Student: The target is 4a-hydroxytetrahydrobiopterin dehydratase from Leptospira interrogans: MSDLNNADLELFKQKGWEIKFRTEIPLLSKTFLFPTYLSGLEFVNSLAHIAERLDHHPDLFLSYRKVTVEIFTHSKNTITDLDLRFAEETETIIRQG

The starting antibody Fv, numbered sequentially along each chain, is: VH: QVQLQESGPGLVKPSETLSLTCTVSGFSVSSYHNHWVRQAPGKGLEWLGVIFATGRTRYNTPFTSRLTISVDTSKNQFSLKLSSVTAADTAVYYCARSQGFYLDHWGQGTLVTVSS VL: EIVLTQSPDFQSVTPKEKVTITCRASQSVRDLLHWYQQKPDQSPKLLIKHASELMSGIPSRFSGSGSGTDFTLTINSLEAEDAATYYCQQDLSYPLTFGQGTKLEIK

Modelled complex:
């Protein structure tokens, strides 16, 4: 079981991720901006495919020209390396498209 | 259009540090995960490690004490340093990028020989 | 570490034959299994991602199947240019691992 270290979290913060708390449970969150509503939907669909392949699913909030991604590990009630892996894949999707 | 190209010395003395650079074009090095893979003569492929788009690194277990992967975004390059080399480190070294953790583009490889 | 074992290690094949190569994982990798082709003196080339998804530009005579622990790469009508070494690779967990390779030669 990997423990998160501050150096790893700082790299994600530099990319615009933040640590939020929901009922005392920490989660990793980032909001992405898009030129159109439909490009945000396309991003959501790409993330859904990643979530299914990893068997690890975020909460996704599609709004007008933005998508907010929130993820944590429910079985542990905290942020784990699997959440970092999801965020890393998320970063490659937005840069590819 | 997407290209990766390895460069560095082809001959390294035992106990010294092997240093290679991968220059990429057609994509930004900071937008993909970038990997090093090697292949000893006549042998299979061995994954060495990755530098993620975030800058985070992961290394294959035997190499955690000797391997450093780094990125230079201004030059669109990422690099490998492998310290304390022996003859067992003689191999063709490939850089590659990943899309969904599969390695979709590879450099042509560069042979590094460790010999005194 | 997830070990991938390919079979056979080597096969001498005749053009136009159907060829199958297997990859067995030491634990389930779901469909996170990919196939590469490496021709002599060349770098590896991704053929199939996610067990069965053929990459753009790869001939349709190549196909992949399987999930979990047992996977197959099929070349439906072998051509001379398919003489190469083939590798499977998993990305379920780190370290990423490759099978030992299967070398195909033309008879």
């Amino acid at each position: 079981m990997s423990d998160l270290n501050n150096a790893d979290l700082e790299l994600f913060k530099q990319k615009g991720w933040e640590i939020k708390f929901r009922t005392e449970i920490p989660l990793l969150s980032k909001t992405f901006l898009f030129p159109t509503y439909l490009s945000g939907l396309e991003f959501v669909n790409s993330l859904a495919h990643i979530a299914e392949r990893l068997d690890h699913h975020p909460d996704l909030f599609l709004s007008y020209r933005k998508v907010t991604v929130e993820i944590f590990t429910h079985s542990k009630n905290t942020i784990t390396d699997l959440d970092l892996r999801f965020a890393e894949e998320t970063e490659t999707i937005i840069r590819q498209g | 259009q997407v290209q990766l190209q390895e460069s560095g010395p082809g001959l390294v003395k035992p106990s010294e540090t092997l240093s290679l650079t991968c220059t990429v074009s057609g994509f930004s090095v900071s937008s993909y995960h970038n990997h090093w893979v090697r292949q000893a003569p006549g042998k299979g492929l061995e994954w060495l490690g990755v530098i993620f788009a975030t800058g985070r690194t992961r290394y294959n277990t035997p190499f955690t004490s000797r391997l450093t992967i780094s990125v230079d975004t201004s030059k669109n390059q990422f690099s490998l340093k492998l310290s304390s080399v022996t003859a067992a480190d003689t191999a063709v070294y490939y850089c590659a990028r990943s899309q969904g953790f599969y390695l979709d583009h590879w450099g042509q490889g560069t042979l590094v020989t460790v010999s005194s | 570490e997830i070990v991938l074992t390919q079979s056979p290690d080597f096969q001498s094949v005749t053009p136009k034959e159907k060829v199958t190569i297997t990859c067995r994982a030491s634990q389930s990798v779901r469909d996170l299994l990919h196939w590469y082709q490496q021709k002599p003196d060349q770098s590896p080339k991704l053929l199939i991602k996610h067990a069965s998804e053929l990459m753009s530009g790869i001939p349709s005579r190549f196909s992949g199947s399987g999930s979990g622990t047992d996977f197959t790469l099929t070349i439906n009508s072998l051509e001379a240019e398919d003489a190469a070494t083939y590798y499977c690779q998993q990305d379920l967990s780190y370290p990423l691992t490759f099978g030992q390779g299967t070398k195909l030669e033309i008879k």

Every structure and binding outcome here comes from computation, not experiment.

The first round is heavy R56K. What happens to the design?

Tutor: Heavy R56 lies against target D8, F12 and L84 and forms salt bridges with D8, D81 and E88. Lysine is predicted to be strongly deleterious, and no reliable pose emerges. It keeps the charge, so these acids probably need arginine's broad guanidinium group.

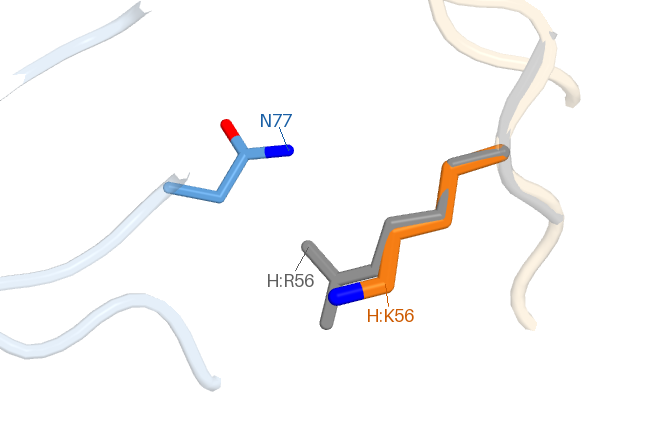
Heavy R56K near target N77, with the old binder overlaid on the new pose, the old side chain gray, the new orange and target residues blue. These views use one predicted model apiece and draw its polar contacts as dashes; the text follows the consensus of the predictions, so the two can differ.

Student: What about heavy A53L, where alanine only grazes target K15 and T92?

Tutor: Predicted affinity rises, and this becomes the running best. Leucine rests against target E88 and E91, although heavy R56 loses its salt bridge to target D8. The larger side chain likely fills space beside the glutamates' carbon stems.

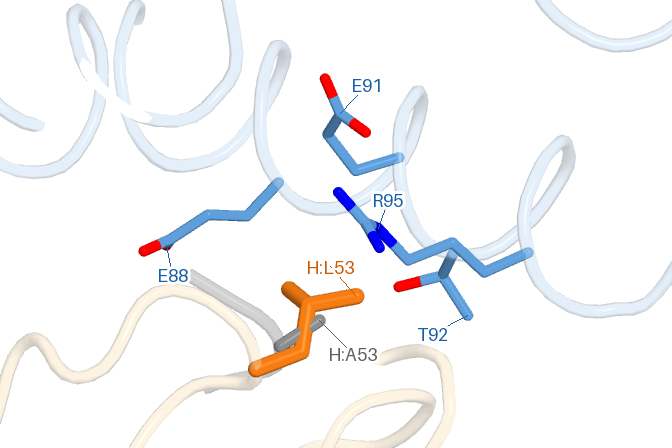
Heavy A53L with target E88, E91, T92 and R95.

Student: How does heavy L53Y fare together with light L92I?

Tutor: Heavy L53 contacts target E88 and E91, while light L92 hardly reaches target R85. The pair is predicted to bind far worse, with no dependable pose. Tyrosine may be too bulky against the helix, but either substitution could be responsible.

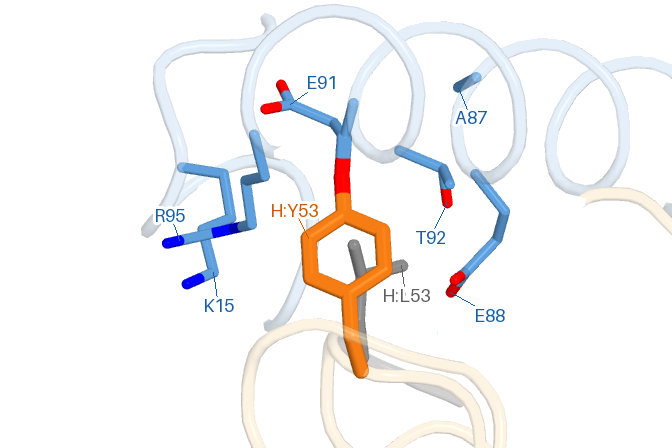
Heavy L53Y with target K15, A87, E88, E91, T92 and R95.

Student: Heavy S30, in CDR-H1, now just brushes target R95. What does S30D do?

Tutor: It is predicted to be neutral, so serine stays. Aspartate gains a salt bridge and a backbone hydrogen bond to target R95, while light R30 loses its salt bridge to target D55. Gain and loss may cancel.

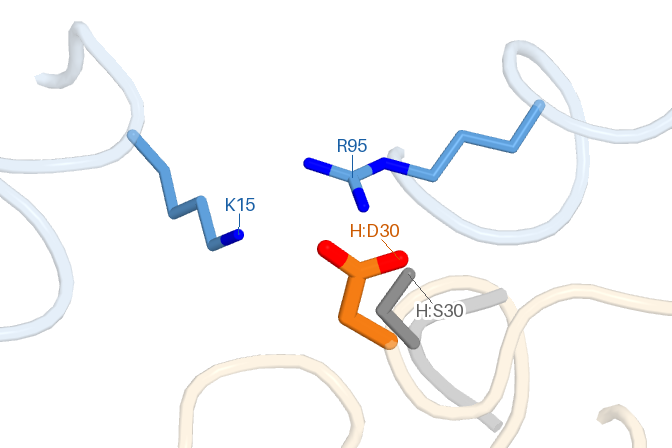
Heavy S30D with target K15 and R95.

Student: And heavy T54A?

Tutor: This CDR-H2 threonine sits against target F12 and E88 and hydrogen-bonds to E88. Alanine is heavily disfavored by the calculation, leaving the binder's placement uncertain. Losing both a hydroxyl and a methyl probably spoils the fit to this partly polar, partly aromatic patch.

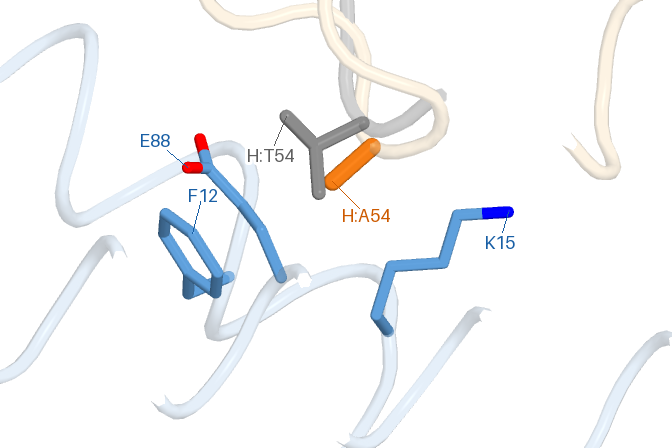
Heavy T54A with target F12, K15 and E88.

Student: What does heavy L53T do, replacing the leucine that meets target E88 and E91?

Tutor: Predicted affinity falls sharply, and no trustworthy pose remains. Threonine is shorter, more polar and branched near the backbone, so it plausibly cannot reproduce leucine's packing.

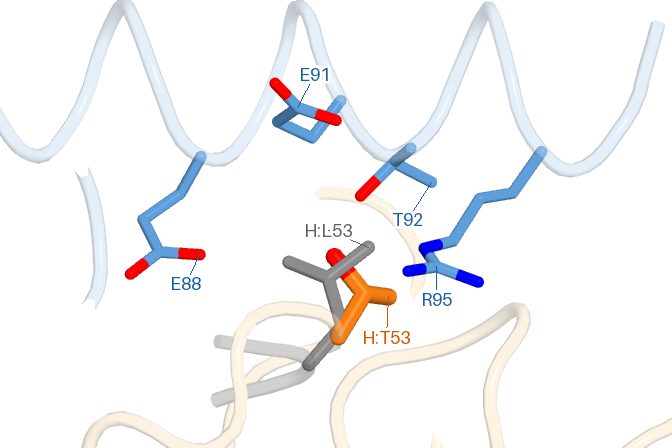
Heavy L53T with target E88, E91, T92 and R95.

Student: Heavy S31 leans on target R95. How about S31Q?

Tutor: Predicted affinity is essentially unchanged, and the running best stands. Glutamine keeps that contact and adds a hydrogen bond to the R95 backbone, perhaps only repaying the cost of ordering a longer side chain.

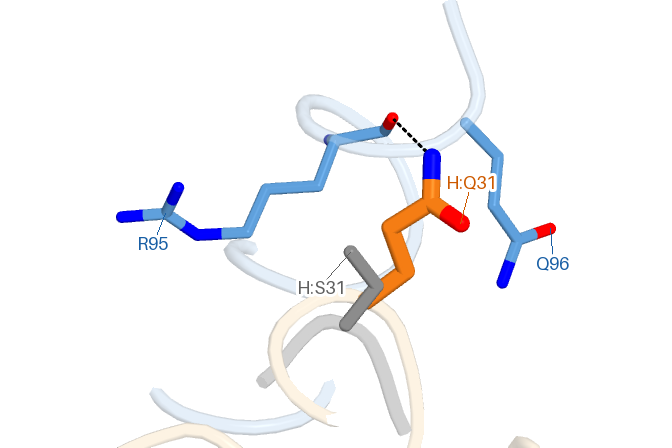
Heavy S31Q with target R95 and Q96.

Student: What comes of heavy R58Y, where arginine forms a salt bridge with target D81?

Tutor: The design is predicted to bind worse. Tyrosine finds no lasting contact with the target, and the missing charge pair is the likely cost.

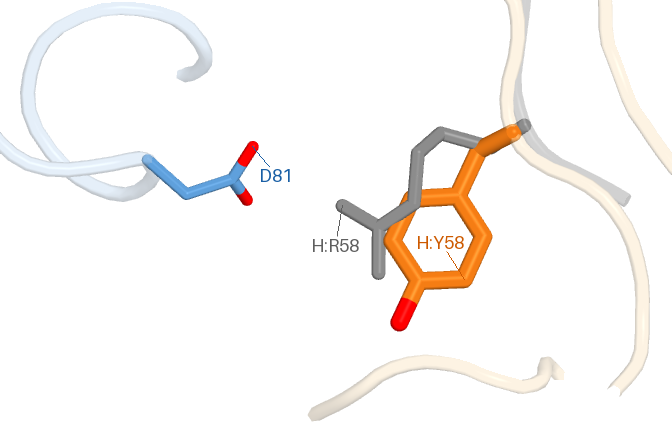
Heavy R58Y with target D81.

Student: In CDR-H3, heavy Q99 rests on target Q96. What does Q99V change?

Tutor: It is predicted to be harmless, but brings no gain and is not kept. Valine only skims target E89 and Q96, suggesting that the glutamine's contact contributes little.

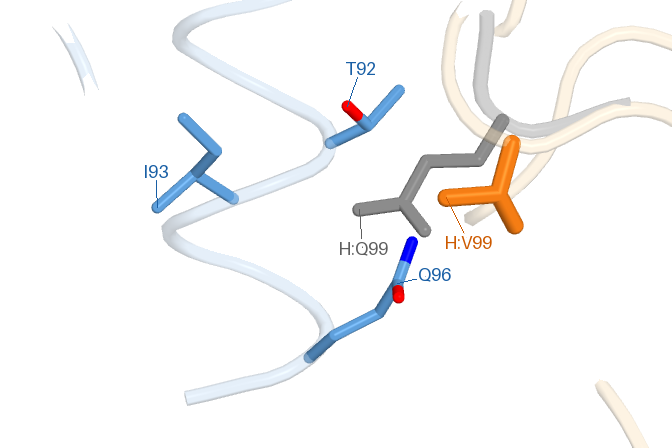
Heavy Q99V with target T92, I93 and Q96.

Student: What about heavy S31N, again at the serine against target R95?

Tutor: This substitution is predicted to be beneficial and joins heavy A53L in the running best. Asparagine touches R95 as serine does, so the contacts do not explain its advantage over serine or glutamine.

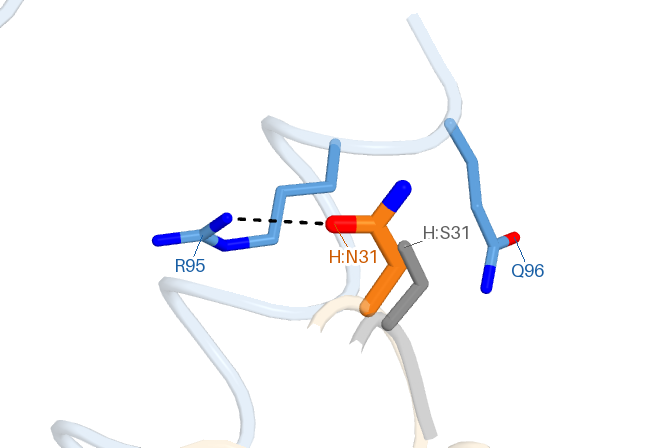
Heavy S31N with target R95 and Q96.

Student: This round combines heavy R56K with light R30L. How does it go?

Tutor: Heavy R56 pairs with target D81 and E88 and touches D8 and L84. Light R30 hydrogen-bonds to the backbone of target E52 and R53 and lies against D55. Replacing both is predicted to be very harmful, with no credible pose. Heavy R56K alone is already strongly disfavored, so the effect of light R30L remains unknown.

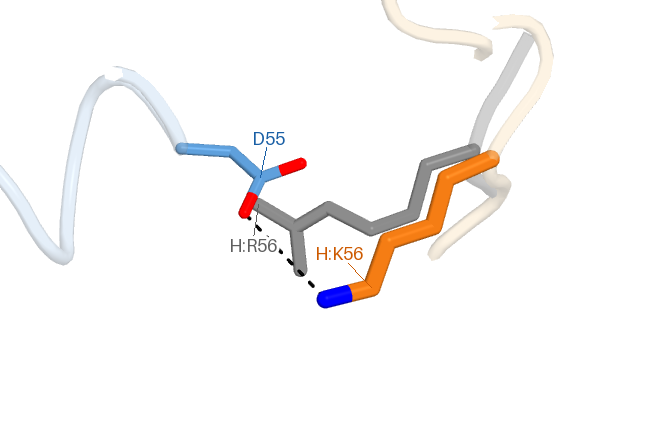
Heavy R56K with target D55, the old binder overlaid on the new pose.

Student: Light D91, in CDR-L3, makes a backbone hydrogen bond to target R85. What about D91W?

Tutor: The calculation strongly disfavors it and cannot place the binder with confidence. A backbone bond could survive in principle, so tryptophan's bulk, or the lost negative charge near R85, is the likelier cause.

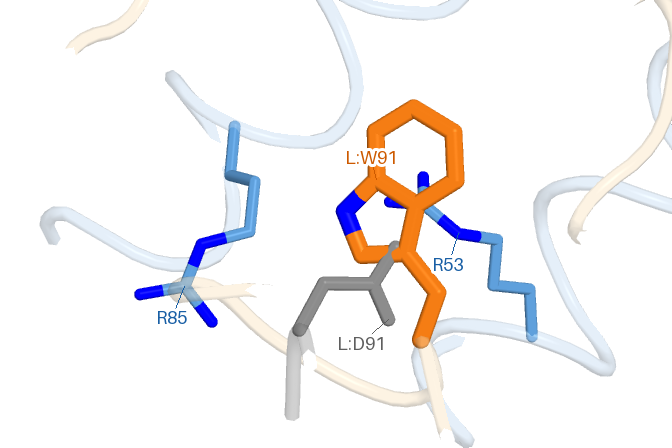
Light D91W with target R53 and R85.

Student: How do heavy Y32F and heavy F101L do together?

Tutor: Beforehand, heavy Y32 contacts target Q96, and heavy F101 contacts target R85. The pair is predicted to be helpful, and both enter the running best. Heavy F32 has no persistent target contact, and heavy L101 only grazes target R85 and E89. Elsewhere, heavy L53 gains contact with target R95, while heavy H33 loses its hydrogen bond to target E89. Smaller side chains may let the loops settle differently, but neither substitution can take the credit alone.

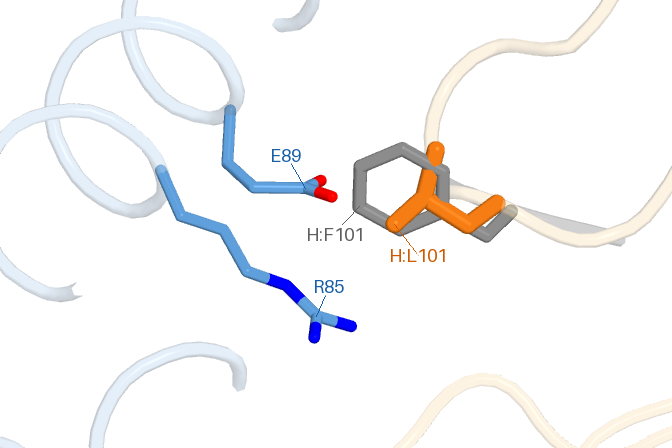
Heavy F101L with target R85 and E89.

Student: And light R30K with light L92K?

Tutor: Light R30 hydrogen-bonds to the backbone of target E52 and R53 and lies against D55, forming a salt bridge there. Light L92 scarcely meets target R85. The combination is predicted to be neutral and is not carried forward. Light K30 keeps only the bond to target E52, and light K92 remains peripheral. The arginine's other contacts may be dispensable, unless the second lysine compensates.

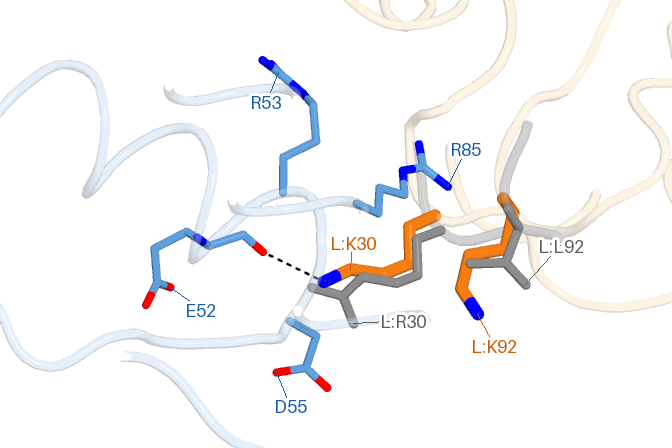
Light R30K and light L92K with target E52, R53, D55 and R85.

Student: What about heavy L53S with heavy Q99Y?

Tutor: Heavy L53 now nestles among target E88, E91, T92 and R95, and heavy Q99 touches target T92. Predicted affinity falls steeply. Serine only brushes target K15, E91 and T92, and heavy S30 loses its backbone hydrogen bond to target R95. Tyrosine lies against target T92, I93 and Q96, with a backbone hydrogen bond to T92. Given heavy L53T, losing leucine is the likelier cause, though tyrosine is not tested alone.

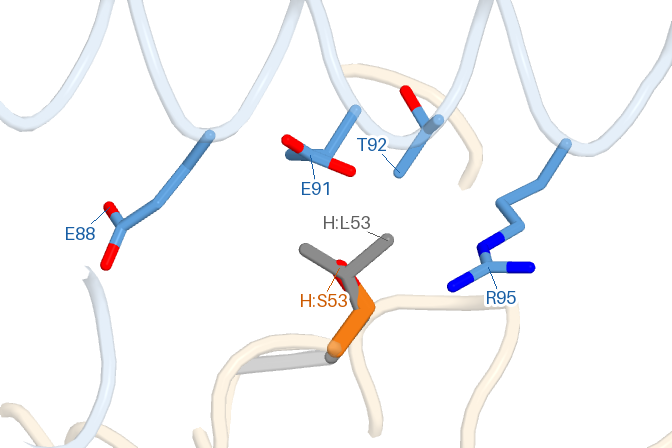
Heavy L53S with target E88, E91, T92 and R95.

Student: Which design is best overall?

Tutor: The one carrying heavy S31N, Y32F, A53L and F101L. It is predicted to bind far better than the start, with a confidently modelled interface: VH: QVQLQESGPGLVKPSETLSLTCTVSGFSVSNFHNHWVRQAPGKGLEWLGVIFLTGRTRYNTPFTSRLTISVDTSKNQFSLKLSSVTAADTAVYYCARSQGLYLDHWGQGTLVTVSS VL: EIVLTQSPDFQSVTPKEKVTITCRASQSVRDLLHWYQQKPDQSPKLLIKHASELMSGIPSRFSGSGSGTDFTLTINSLEAEDAATYYCQQDLSYPLTFGQGTKLEIK

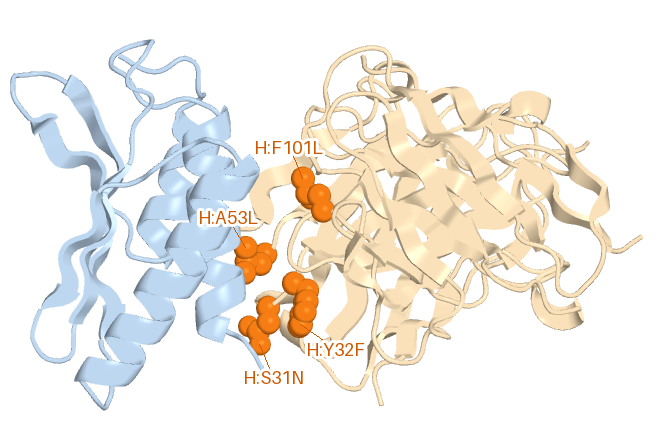
The final complex, with the target pale blue, the binder pale orange and side chains that differ from the start as orange spheres.

Student: So what does this target want from a binder?

Tutor: The predictions favor a CDR-H2 matched to the target's acidic helical surface. That means a medium-sized hydrophobic leucine at heavy 53, threonine at heavy 54 against target F12 and E88, arginine at heavy 56 for target D81 and E88, and arginine at heavy 58 for target D81.

They also favor aspartate at light 91, which ends up in a salt bridge with target R85. Light D31 and E53 similarly pair with target R53, though neither is varied. Asparagine is preferred at heavy 31, as are heavy F32 and L101 together.

Extra polar contacts around target R95 do not by themselves raise predicted affinity. The calculations argue against small polar residues at heavy 53, alanine at heavy 54, tyrosine at heavy 58, tryptophan at light 91, and even the charge-preserving lysine at heavy 56.